A phenylalanine on one of the target's helices sat at the middle of this site, with two acidic neighbors beside it. The target was a TerB family tellurite resistance protein from a Saprospirales bacterium, and the binder was a nanobody, numbered sequentially here rather than by an antibody scheme. Every structure, gain and loss below was a computational estimate, not a measurement.

Target sequence: MKDNLSFDEFICITLLYAANANEEFTPKEKATIIKSVSITTYEKIYAIFDKMSDFEALETIMAYKGIHYPTSDRKQEVLDKIESIFKVDNAYDIVEKEIFHFLEKLL

Starting nanobody: QVQLQESGGGLVQAGGSLRLSCAASGSVDSIMAAGWYRQAPGKEREFVAAIILETITEYADSVKGRFTISRDNAKNTVYLQMNSLKPEDTAVYYCAVIVDQDYFTLYWGQGTQVTVSS

Modelled complex:
Amino acid sequence: MKDNLSFDEFICITLLYAANANEEFTPKEKATIIKSVSITTYEKIYAIFDKMSDFEALETIMAYKGIHYPTSDRKQEVLDKIESIFKVDNAYDIVEKEIFHFLEKLL
Amino acid sequence: QVQLQESGGGLVQAGGSLRLSCAASGSVDSIMAAGWYRQAPGKEREFVAAIILETITEYADSVKGRFTISRDNAKNTVYLQMNSLKPEDTAVYYCAVIVDQDYFTLYWGQGTQVTVSS
């Protein structure tokens, strides 16, 4: 793990966590993440994320939130992106809403 | 504040079992997620198992089928049942818990030694 994740790298790991929390990571979700950060950032961070447990990813997100959220606008930007991931393939279901609320409070 | 107390470690022969406990006390509304890590001498800390919310469980490949994580919400306690123990499971085991207070906060235990003799 890099010692200092950039904001785009932090967004990438957060979106990857959200996309994988429902156990199905789809090509549409992958495309959405790449559009949000870049293919270069995605490839770098996916290699790291793929070796992490979900809990290790949460630990990382919690470690960087204070660095990257000096304002509520930046937090809302990340939350909006998470919600867009949950809406990409189908209806935003109860499990995904529970994960969104969990991440909203974690962030 | 919150304190974590790990227990259940010790010396056991290969093939044996131990159950680790991690009890959270203090200002704890609820445990949102918990994990177990381990660190052998001279090695980096590695992930073992986690439970996220109430039902989402994860295991490192090296422990799948042998270890089971569970929780008791009434006791604010997380358990790691370790079966079919091997000498390579020897390590200090740490619990890590994400607790719901005003904000989600991550706490670490002090560690408990597990030694598996051949």

At the outset, binder A33, Y37, A50, A96 and I98 surrounded that phenylalanine, target F55. Framework residues Y37 and R45 held target E59 by a hydrogen bond and a salt bridge. Each step was compared with the parent sequence, the best design up to that point.

Step 1, I52F in CDR2, was predicted to be strongly unfavorable. The isoleucine had packed against target D54 and L58, whereas the variant could not be placed with confidence. A rigid aromatic ring probably fitted poorly where the branched chain had been.

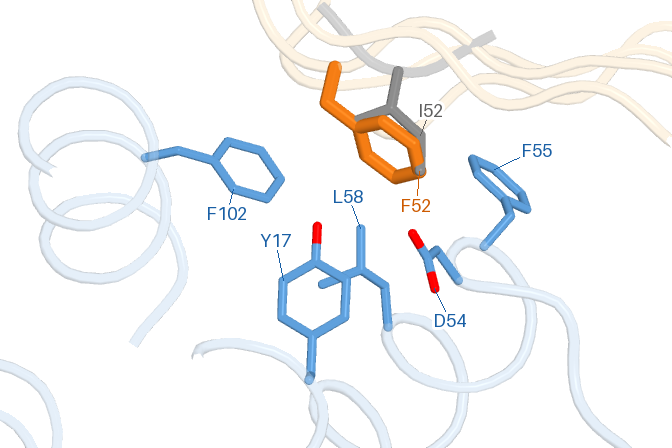
I52F near target D54, F55 and L58, with the old side chain gray, the new one orange and target residues blue. The close-ups each come from a single predicted structure, whose polar contacts are dashed; the text goes by what most predictions agree on, which may be fewer bonds.

In step 2, incorporating A34L, I52L and D100N was predicted to reduce affinity sharply. No reliable pose emerged. The changes enlarged an alanine that grazed target F55, reshaped position 52 and removed the charge that paired with target K105. Any of them could have been responsible.

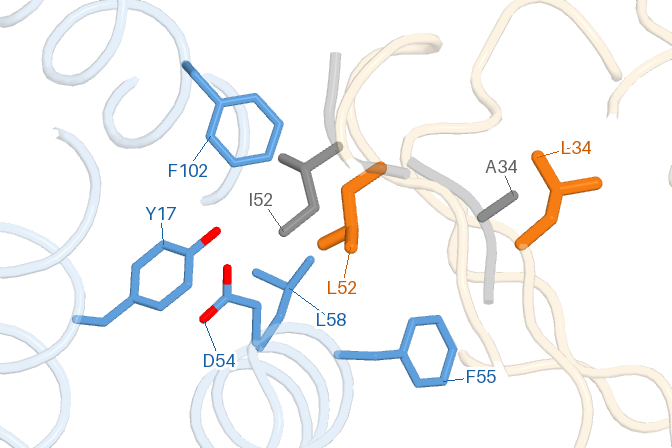
I52L and A34L near target D54, F55 and L58.

When G35N, I52V and A96V were applied in step 3, modelled binding weakened greatly, leaving no dependable pose. Binder G35 and A96 had both lain against target F55, so larger residues may have crowded its ring, while valine shortened the reach toward target L58.

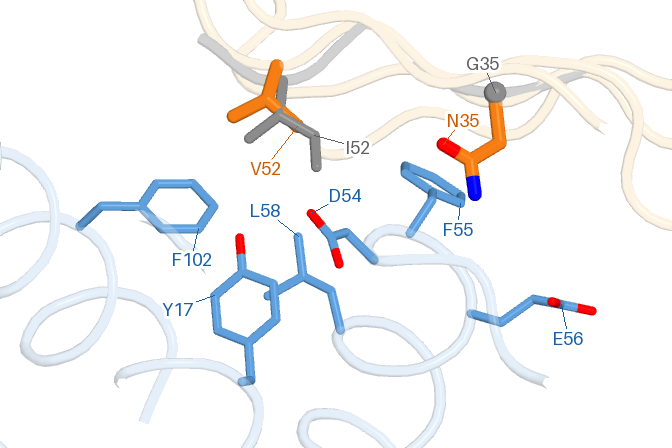
I52V and G35N near target D54, F55 and L58.

With G35R and F104Y in step 4, predicted binding went far down, and the binder's placement became uncertain. Arginine put a long, charged chain beside target F55. Tyrosine added a hydroxyl to a CDR3 ring that had packed on target F102, K105 and L106. Their effects could not be separated.

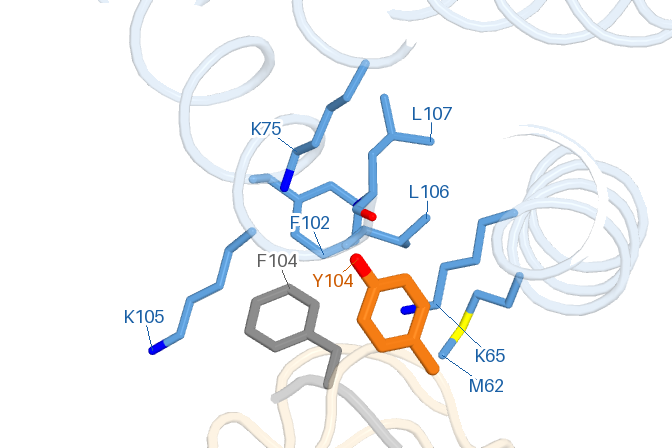
F104Y near target F102, K105 and L106.

The computed outcome of step 5, E58K with D100E and D102G, was a loss. Binder E58 had hydrogen-bonded to the backbone of target D54 and F55, despite the nearby negative charge of D54. Lysine instead formed a salt bridge with D54 and reached target N20 and A21, while binder Y37 lost its bond to E59. E100 kept the bridge to target K105, and position 102 made no steady contact either way. The original hydrogen bonds may have been worth more than the new charge pair.

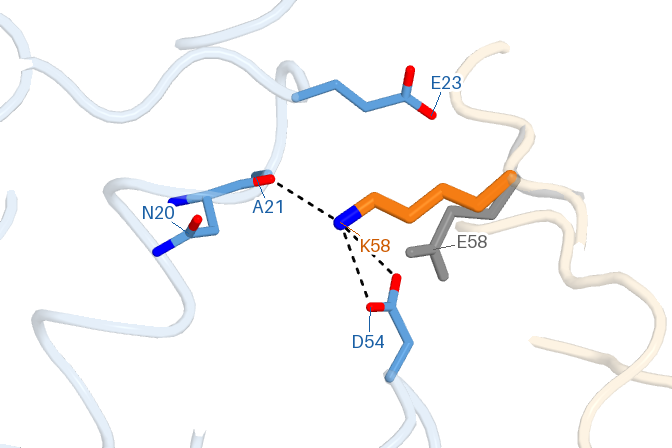
E58K near target N20, A21 and D54.

The predicted verdict on step 6, G35M alone, was greatly reduced binding. Glycine had only brushed target F55, and methionine gave no trustworthy pose. Together with the asparagine and arginine variants, this suggested that there was little room for a side chain here.

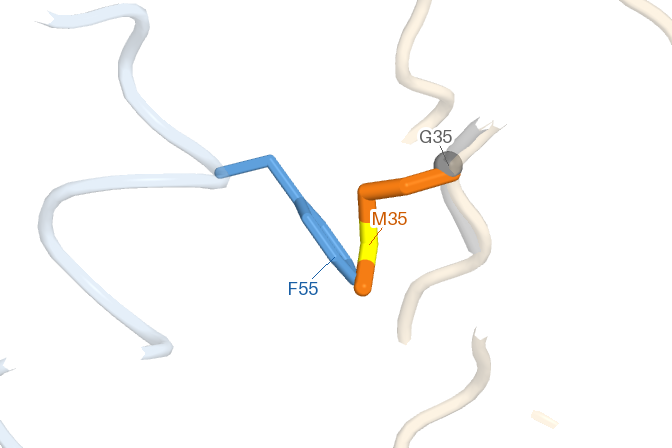
G35M beside target F55.

Step 7, A34P with F104L, was computed to be highly unfavorable, and no clear pose was found. Proline may have distorted the backbone next to the binder residues lining target F55. Leucine also removed the ring lying on target F102, K105 and L106, so the cause stayed open.

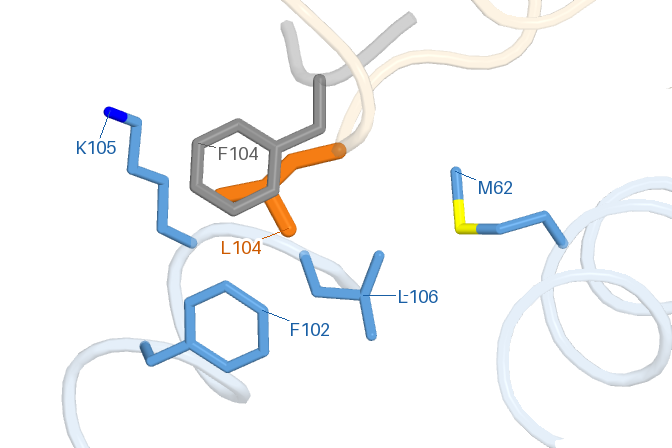
F104L near target F102, K105 and L106.

Incorporating I52W and I98R in step 8 cut predicted affinity steeply. Both isoleucines had touched target L58, and I98 had also packed on F55 and M62. The variant had no convincing placement, plausibly because this nonpolar patch suited neither a large ring nor a charge.

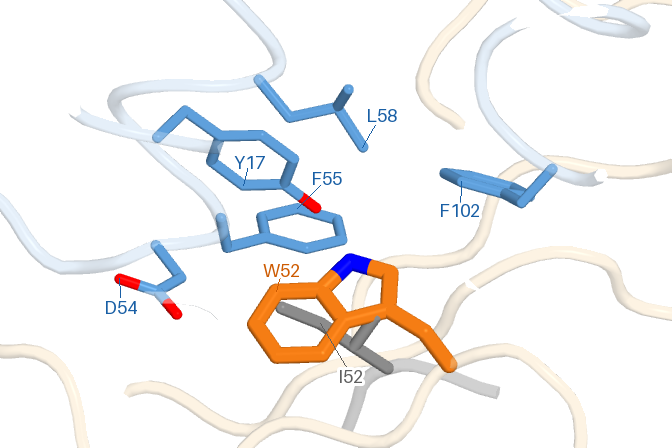
I52W near target D54, F55 and L58.

When step 9 applied A50W, F104W and T105L, binding was expected to weaken severely. The old residues had met target F55, the F102–L106 stretch and, lightly, M62, respectively. All three replacements were larger, and crowding could explain why the model settled on no firm pose.

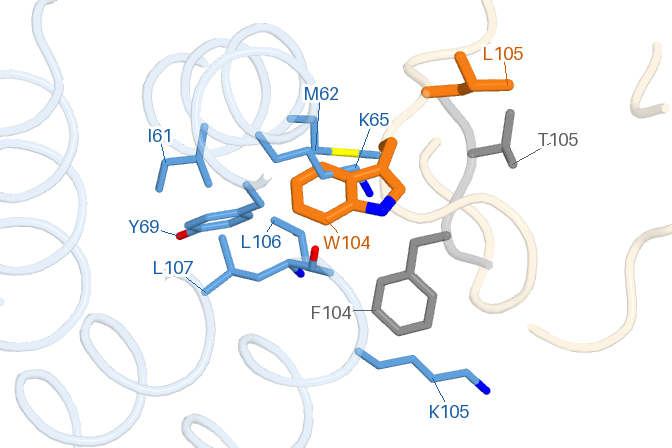
F104W and T105L near target M62, K65, K105 and L106.

With F104S and L106M in step 10, predicted binding went up. Serine gave up the ring's packing and only skimmed target M62 and K65. Binder position 106, which had touched just M62, now reached target F55 and E59 as well. Binder F47 gained contact with F55, while A33 and I98 lost it. The flexible methionine may have filled this surface better, though neither change was tested alone. Both entered the parent sequence.

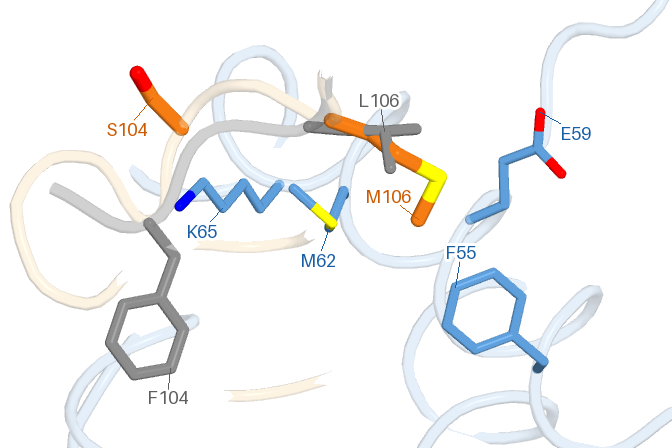
F104S and L106M near target F55, E59, M62 and K65.

For step 11, D29S, E58N and S104I, the modelled outcome was a loss. Position 29 had no steady contact before or after. Asparagine kept the backbone bond to target D54 but not the one to F55, and I104 packed on target K105 and L106. That added packing apparently could not offset weaker anchoring at position 58.

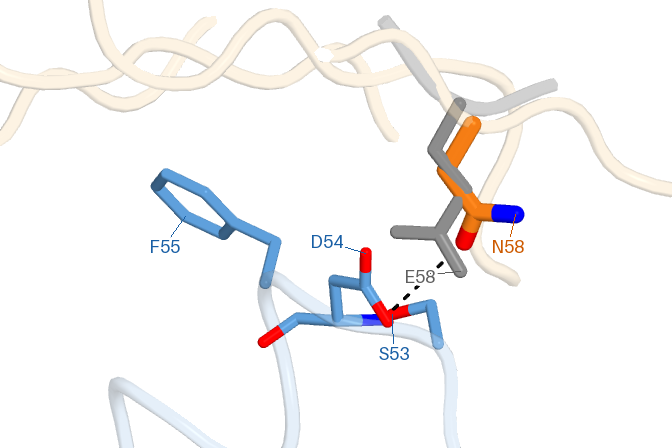
E58N near target S53, D54 and F55.

The computed verdict on step 12, I56V, I98P and S104F, was much poorer binding. Binder I56 had packed on target V95 and I99, and binder I98 on M62. No pose was reliable enough to show new contacts. Proline could have bent CDR3, although trimming position 56 or restoring the ring at 104 may also have contributed.

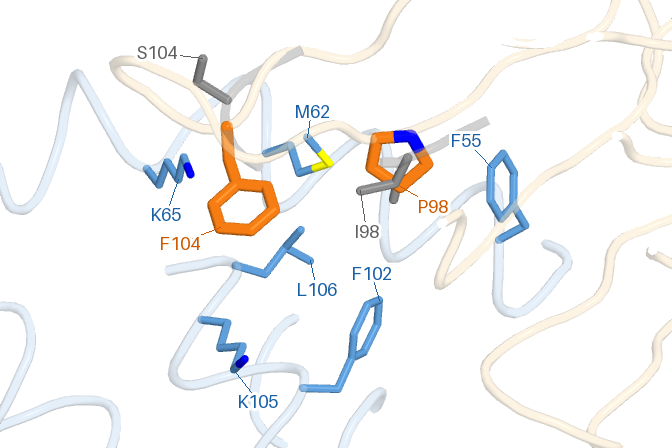
I98P and S104F near target M62, F102, K105 and L106.

Step 13, E58K, Y103L and M106L, was predicted to be very unfavorable. Lysine again traded the glutamate's backbone bonds for a bridge to target D54, and binder Y37 again let go of E59. Binder Y103 had packed on target F102, K105 and L106 and bonded to K65 through its backbone, whereas leucine made only glancing contacts. Position 106 lost target M62. The damage was probably shared.

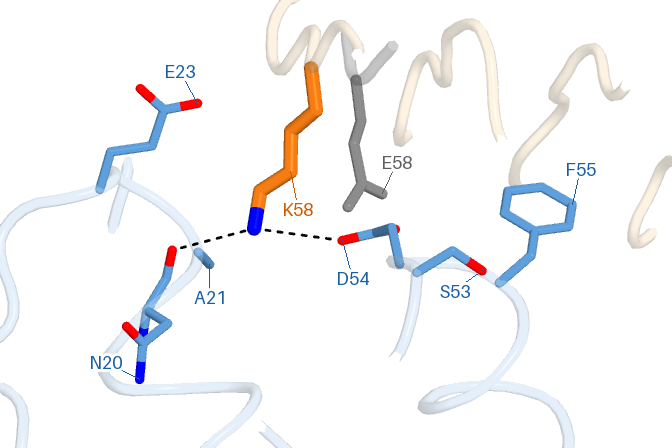
E58K near target N20, A21, D54 and F55.

In step 14, incorporating I98R, Y103D and S104I was expected to lower affinity drastically, and the pose became uncertain. Charged residues replaced the binder's nonpolar contacts with target M62, F102 and L106, which likely mattered, though the three changes were not separated.

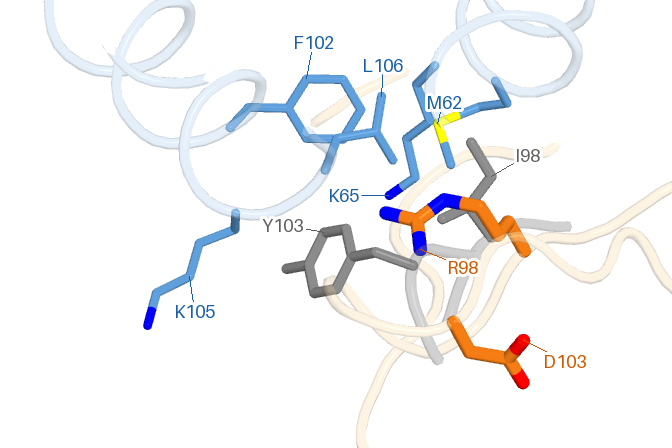
I98R and Y103D near target M62, F102, K105 and L106.

When L53S and E58Q were applied in step 15, modelled binding weakened greatly. Binder L53 had packed on target E98, I99 and F102, whereas serine only hydrogen-bonded to E98. Glutamine still touched target D54 but lost both backbone bonds. Removing the charge clash with D54 apparently did not repay those losses.

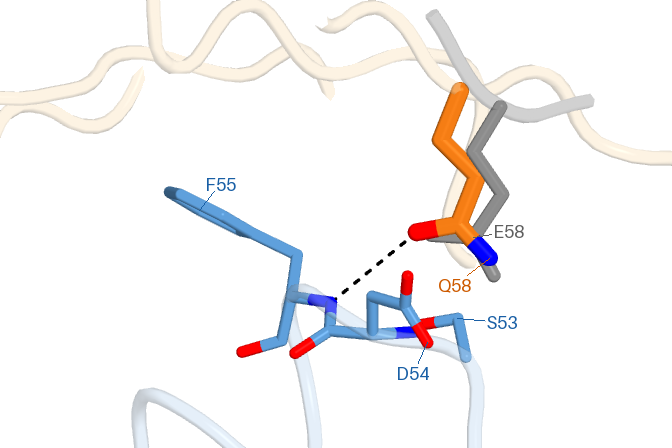
E58Q near target S53, D54 and F55.

With I56R, V99I and T105S in step 16, predicted binding rose. Binder position 56 left target V95 and I99, and the arginine formed a salt bridge with D54, packed on A21 and bonded to its backbone. Binder position 99 stayed out of steady contact, and 105 still grazed target M62. Elsewhere, binder A33 regained target F55, while Y103 lost packing on F102 and K105. Supplying a positive partner for D54 while keeping binder E58 was the likeliest explanation, though it was not isolated. All three changes joined the parent sequence.

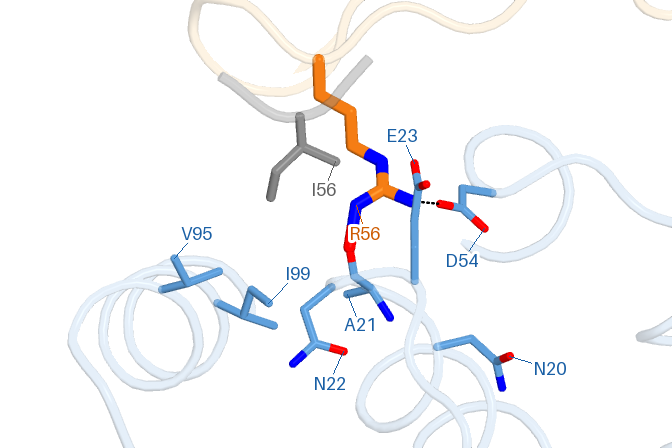
I56R near target A21, D54, V95 and I99.

The computed outcome of step 17, D102G, was a gain, and the change was kept. Neither residue touched the target steadily, and the only contact gained was binder M106 packing on target M62, as it had at step 10. The contacts offered little explanation, but glycine may have eased the turn of CDR3. The same change had been part of step 5, so that loss probably came from its companions.

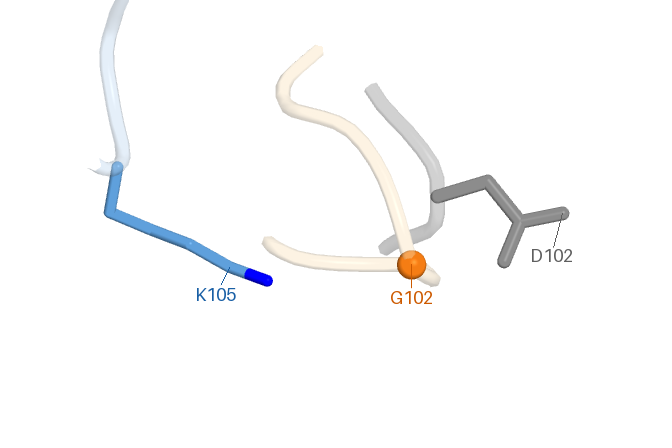
D102G with target K105.

The best design overall carried I56R, V99I, D102G, F104S, T105S and L106M. It was predicted to bind far better than the starting nanobody, with a confidently modelled interface.

Final sequence: QVQLQESGGGLVQAGGSLRLSCAASGSVDSIMAAGWYRQAPGKEREFVAAIILETRTEYADSVKGRFTISRDNAKNTVYLQMNSLKPEDTAVYYCAVIIDQGYSSMYWGQGTQVTVSS

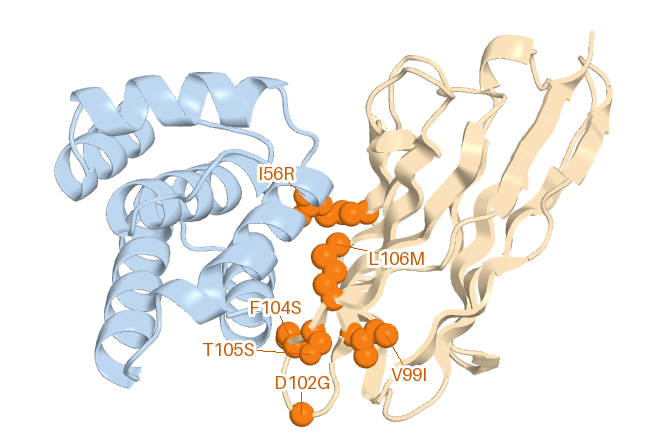
The final complex, with the target pale blue, the binder pale orange and side chains that differ from the start as orange spheres.

The predictions favored a close, largely nonpolar pocket around target F55, made of small residues at binder 33, 35, 50 and 96 and bordered by Y37, F47 and M106. They favored isoleucines at binder 52 and 98 against target L58, with binder M32 and L53 covering target F102. Around this core, binder Y37 and R45 held target E59, D100 paired with target K105, and a small serine at 104 hydrogen-bonded to target K65 and the K105 backbone. Near target D54, the preferred arrangement kept glutamate at binder 58 for its backbone bonds and placed the positive charge at 56.

The clearest things to avoid, each tested alone, were phenylalanine at binder 52 and methionine at 35. Combined changes also argued, less directly, against added bulk around target F55, charge or proline at binder 98, and replacing binder E58.